Student: Which surface does this nanobody cover on its target, the UPF0033 domain-containing protein from Caldivirga?

The target sequence is: MSTQYEINVSGMSCPTPLNVVARELVKVPIGSRFVIKTDDYVCYMMLLRFLKILGESVENNIEQGNSYIIIGVRNT

The starting nanobody is: QLQLVESGGGLVQAGGSLRLSCTASGSTDFMGWFRQGPGKEREFVAVIGRDGDFTYYVDSVKGRFTISRDNAKNTLYLQMNSLKSEDTAVYYCAANAADQFDTVYWGKGTRVTVSS

Tutor: It covers a mostly helical patch, where the target's hydrophobic Leu18, Phe50, Ile53 and Leu54 lie alongside its positively charged Arg49 and Lys52. Numbering runs sequentially along each chain, with no antibody scheme. All structures and outcomes here are computed, and none is measured in a laboratory.

Student: What does the first trial, F30W, do?

Tutor: It scores far below the start. The binder's Phe30 rests against the target's Leu18, Arg49, Phe50 and Ile53, whereas the tryptophan variant has no reliable predicted placement. The larger ring probably does not fit there.

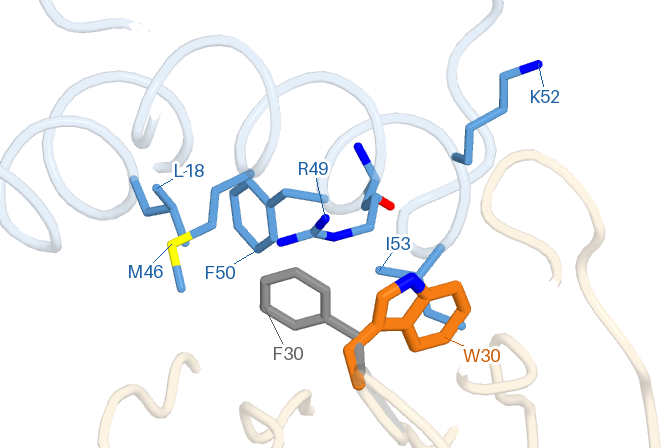
F30W is overlaid on the earlier pose, with the old side chain gray, the new one orange, and target residues including Arg49 and Phe50 blue. Each close-up shows one of several predicted models, with close polar atoms joined by dashes; the discussion ignores those that don't recur across predictions.

Student: And G49D?

Tutor: This scores above the start and is carried forward. The binder's Gly49 has no consistent target contact, but Asp49 reaches the target's Met46. Methionine is uncharged, so the benefit may come from added packing.

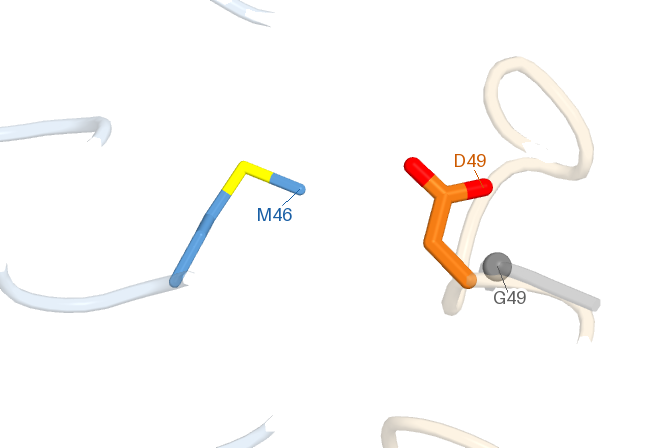
G49D is shown beside the target's Met46.

Student: How does A95Y compare?

Tutor: It scores below the best design so far and is dropped. Alanine and tyrosine both only graze the target's Ile53, so the ring gains nothing, though the contacts do not explain the decline.

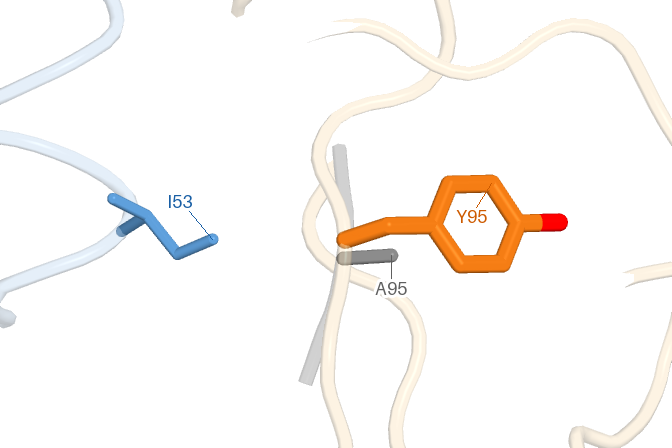
A95Y appears with the target's Ile53.

Student: What about F101I with D102I?

Tutor: The pair scores below the G49D design. The binder's Ile101 still lies against the target's Arg49, and Ile102 packs against the target's Lys52, which Asp102 only brushes. Losing an aromatic ring or a negative charge beside these positive residues may outweigh the extra packing.

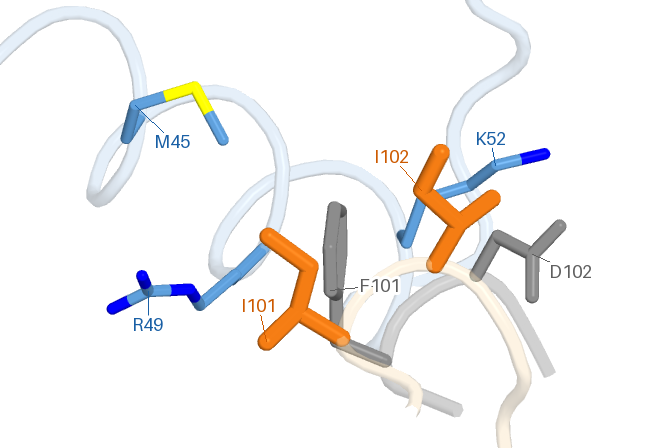
F101I and D102I are drawn with the target's Met45, Arg49 and Lys52.

Student: What happens with G32V, D49I and Y56L?

Tutor: Together they score far below the best design so far. The binder's Val32 presses on the target's Ile53, which glycine hardly reaches, and its Asn96 now packs there too. Ile49 and Leu56 keep their predecessors' target partners, Met46 and Ala22. These contacts leave the drop unexplained, and show that more packing need not help.

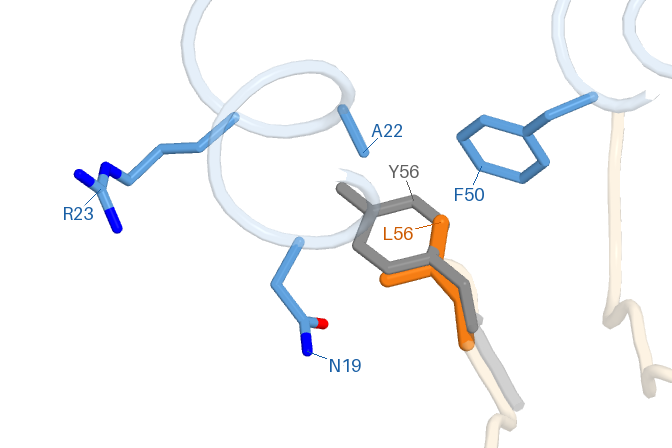
Y56L is shown with the target's Asn19, Ala22, Arg23 and Phe50.

Student: And G32K with F54V?

Tutor: That variant scores far below the G49D design and cannot be placed with confidence. The binder's Phe54 spans the target's loop residue Pro15 and helical Leu18, Asn19 and Phe50, probably too much surface for valine. Lysine may also crowd the space at Gly32, near the target's Ile53.

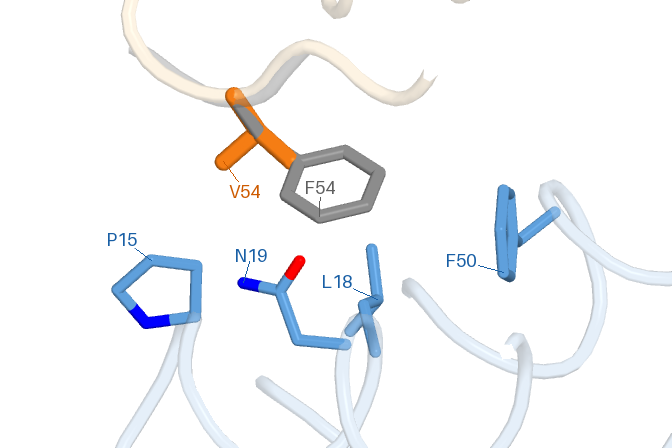
F54V is overlaid on the earlier pose near the target's Pro15, Leu18, Asn19 and Phe50.

Student: How do D29A, D49T and F54S fare?

Tutor: They score far below the best design so far, leaving the pose uncertain. Alanine cannot form the salt bridge that the binder's Asp29 makes with the target's Arg49, and serine lacks Phe54's broad ring. Threonine also replaces the residue facing the target's Met46. Any of these could contribute.

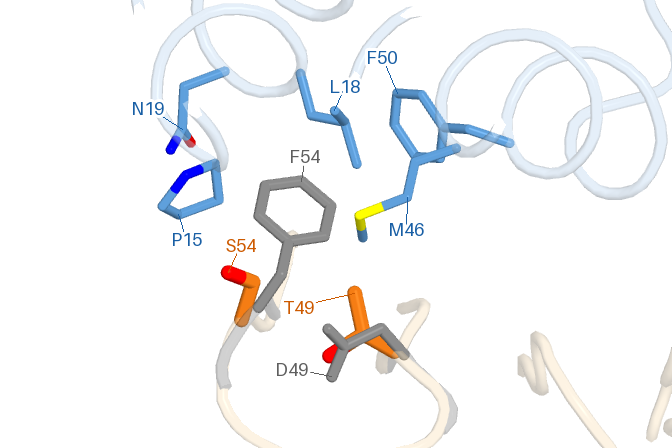
F54S and D49T are overlaid on the earlier pose by the target's Leu18, Met46 and Phe50.

Student: What about M31K and V104W?

Tutor: This trial scores far below the G49D design, with no dependable pose. Beforehand, the binder's Val104 sits against the target's Lys52 and Ile53, and its Met31 skims that isoleucine. Tryptophan may be too bulky, or lysine may disturb the nanobody's own packing.

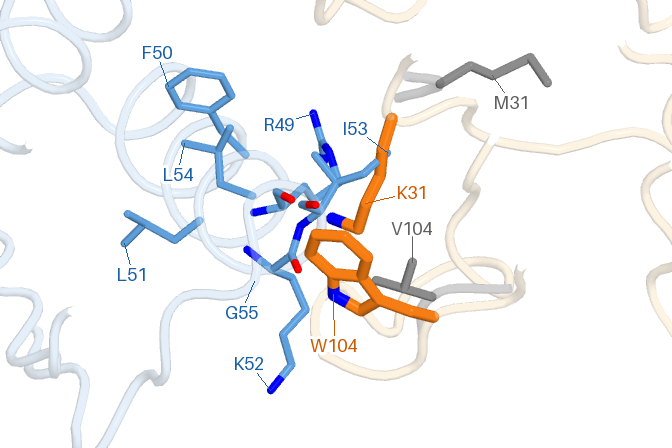
V104W and M31K are overlaid on the earlier pose around the target's Lys52 and Ile53.

Student: And V47L, F101D and V104F?

Tutor: The combination scores far below the best design so far, and its placement is unclear. The binder's Val47 meets the target's Phe50 and Ile53, and enlarging both it and Val104 may crowd that helix. Asp101, despite its complementary charge, gives up the ring lying against the target's Arg49.

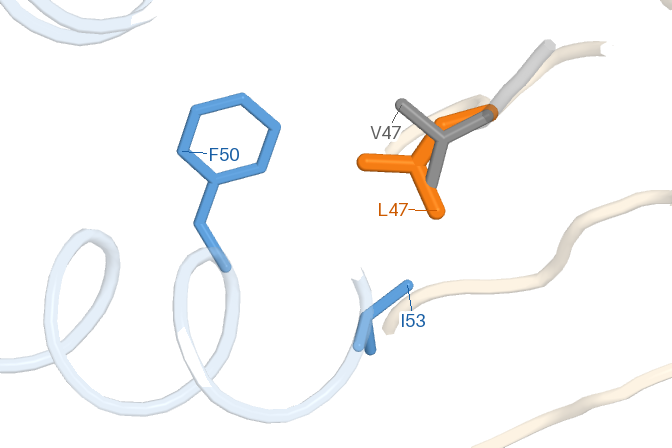
V47L appears beside the target's Phe50 and Ile53.

Student: What comes of D49L, A98Q and F101P?

Tutor: They score below the G49D design. Leu49 and Pro101 retain the contacts with the target's Met46 and Arg49, and binder position 98 has no steady partner either way. However, the binder's Val47 loses the target's Phe50, perhaps reflecting a shifted fit.

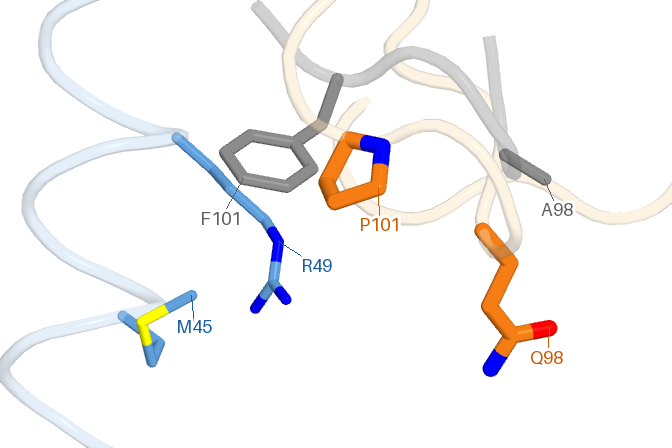
F101P and A98Q are drawn with the target's Met45 and Arg49.

Student: How about F30Y, V47Y and Y56L?

Tutor: These score far below the best design so far and yield no trustworthy pose. The binder's Phe30 and Val47 both touch the target's Phe50 and Ile53, so the tyrosines may force bulk and hydroxyl groups into a snug hydrophobic area. Leu56 also removes the ring beside the target's Ala22.

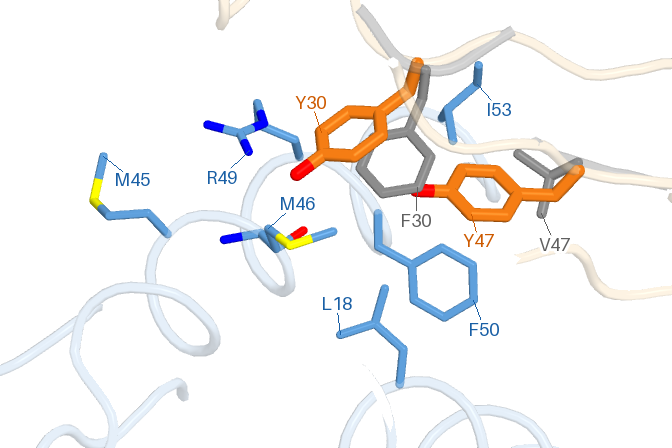
F30Y and V47Y are overlaid on the earlier pose near the target's Phe50 and Ile53.

Student: What do F54I and N96H do?

Tutor: They score far below the G49D design, without a reliable placement. Isoleucine is hydrophobic but lacks the flat face that Phe54 offers the target's Leu18 and Phe50. Histidine could matter too, since the binder's Asn96 lightly touches the target's Arg49, Lys52 and Ile53.

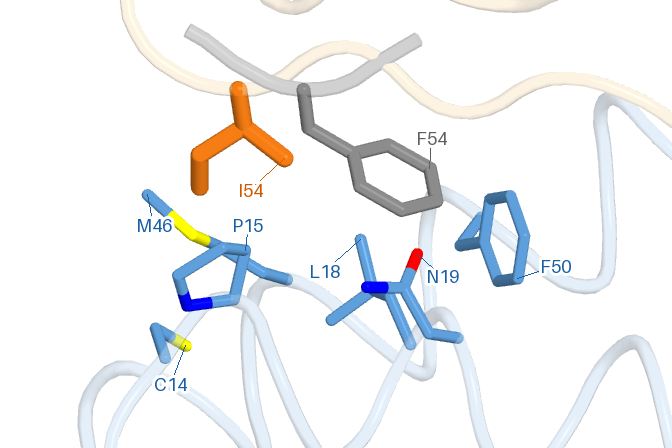
F54I is shown with the target's Pro15, Leu18, Asn19 and Phe50.

Student: And F30R, D49L and A95T?

Tutor: This set scores far below the best design so far, and its contacts are uncertain. Arginine puts a charge where Phe30 meets hydrophobic residues and the target's own Arg49, a plausible mismatch. The other mutations, near the target's Met46 and Ile53, may share the blame.

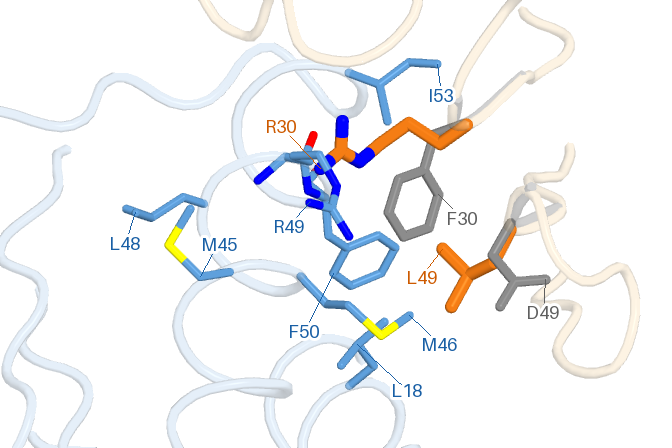
F30R and D49L are overlaid on the earlier pose by the target's Met46, Arg49 and Phe50.

Student: What about D29E with N96L?

Tutor: The pair scores above the G49D design, and both mutations are carried forward. Glu29 keeps the salt bridge to the target's Arg49, though not Asp29's packing. Leu96 settles against the target's Arg49 and Lys52, which asparagine only grazes, and their long hydrocarbon stems may suit it. The binder's Asp102 gains a backbone hydrogen bond to that lysine, while Val104 loses the target's Ile53. Neither mutation can take sole credit.

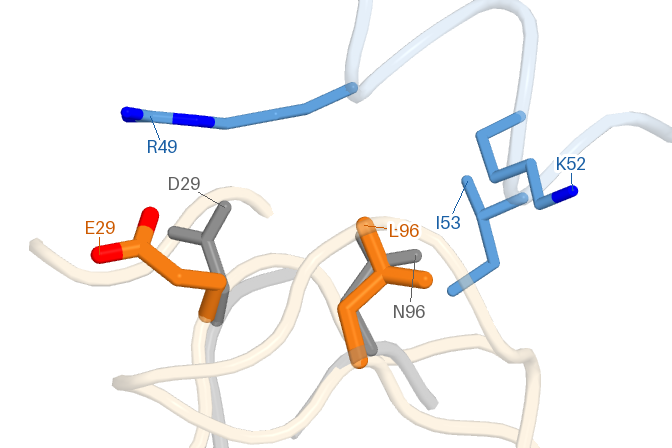
N96L and D29E appear with the target's Arg49, Lys52 and Ile53.

Student: How does D51S do?

Tutor: It scores about level with the best design so far and is not kept. Neither aspartate nor serine makes a lasting target contact here, which fits that result.

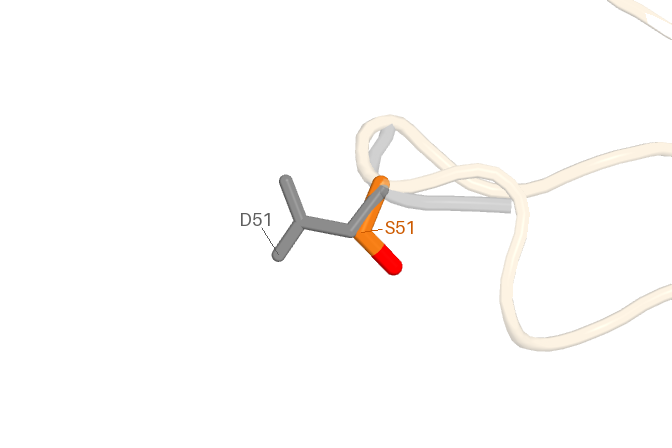
D51S is shown with no target residue close enough to draw.

Student: And G32I, D102G and V104Y?

Tutor: They score far below the best design so far, with no convincing pose. Isoleucine and tyrosine add bulk near the target's Ile53 and Lys52. Glycine could still make Asp102's backbone hydrogen bond in principle, but it may loosen the binder's loop.

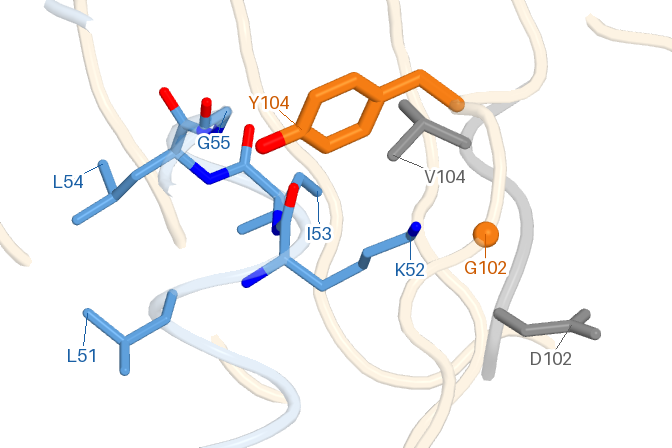
V104Y and D102G are overlaid on the earlier pose beside the target's Lys52 and Ile53.

Student: What happens with E29D, F54W and F101Y?

Tutor: This variant scores above the best design so far and replaces it. Trp54 keeps phenylalanine's packing with the target's Pro15, Leu18 and Phe50, and hydrogen bonds to its Asn19, presumably through the ring NH. Asp29 retains the salt bridge and Tyr101 the packing with the target's Arg49. The binder's Ala94 and Val104 gain contact with the target's Ile53, while Phe30 loses the target's Leu18. The hydrogen bond is an appealing explanation, but no mutation is isolated here.

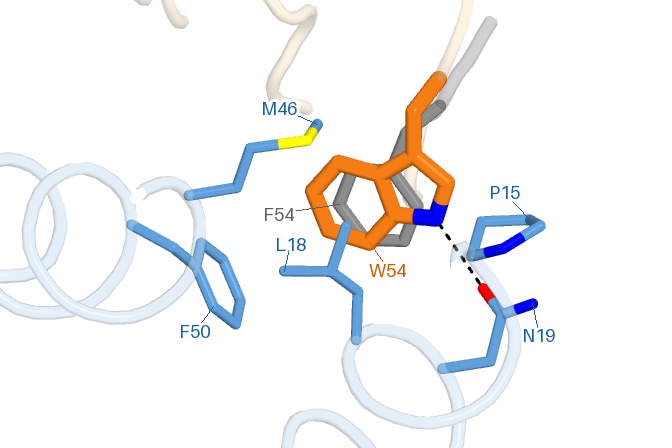
F54W is drawn with the target's Pro15, Leu18, Asn19 and Phe50.

Student: What about V47I, W54L and V104Q?

Tutor: They score far below the new best design and cannot be positioned reliably. Leucine's side chain cannot reproduce Trp54's hydrogen bond, glutamine brings a polar group toward the target's Ile53, and isoleucine adds bulk by the target's Phe50. Each is a possible cause.

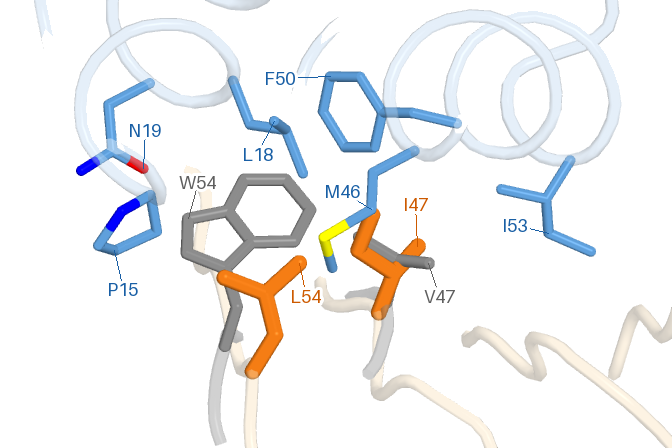
W54L and V47I appear with the target's Asn19, Phe50 and Ile53.

Student: And W54F, L96N and T103K?

Tutor: These score far below the best design so far. Phe54 keeps the packing but loses the hydrogen bond to the target's Asn19, and Asn96 only skims the target's Arg49 and Ile53, where Leu96 packs. Lys103 loses threonine's faint contact with the target's Lys52, possibly through repulsion. Extra packing by the binder's Asp29, Phe30 and Val47 apparently does not compensate.

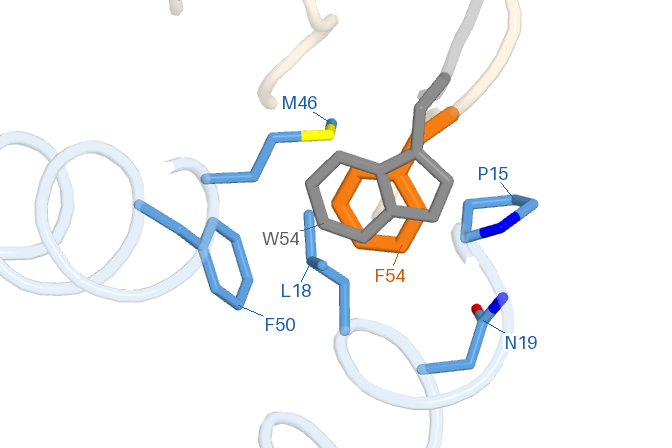
W54F is shown beside the target's Pro15, Leu18, Asn19 and Phe50.

Student: Which design is best overall?

Tutor: The one carrying G49D, F54W, N96L and F101Y. It scores far above the start, and its interface is predicted with confidence.

Its sequence is: QLQLVESGGGLVQAGGSLRLSCTASGSTDFMGWFRQGPGKEREFVAVIDRDGDWTYYVDSVKGRFTISRDNAKNTLYLQMNSLKSEDTAVYYCAALAADQYDTVYWGKGTRVTVSS

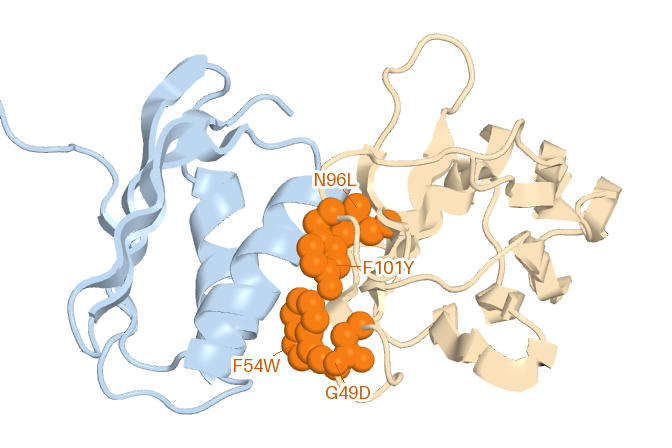
The final complex shows the target in pale blue and the binder in pale orange, with side chains that differ from the start as orange spheres.

Student: So what does this target want from a binder?

Tutor: The predictions favor a closely fitted hydrophobic center, with the binder's Phe30, Phe44, Val47, Ala94 and Val104 covering the target's Phe50, Ile53 and Leu54. Binder position 54 does best with a broad aromatic ring, and tryptophan there can also hydrogen bond to the target's Asn19. Nearby, the binder's Asp49 and Tyr56 meet the target's Met46 and Ala22. Around the target's Arg49, the favored binder has an acid at 29, leucine at 96 and an aromatic ring at 101, while its Asp102 makes a backbone hydrogen bond to the target's Lys52.

The predictions disfavor tryptophan at binder position 30 and tyrosine at 95. They also argue against losing the ring at 54 or 101 and enlarging 32, 47 or 104, although those warnings are less certain because they come from combined mutations.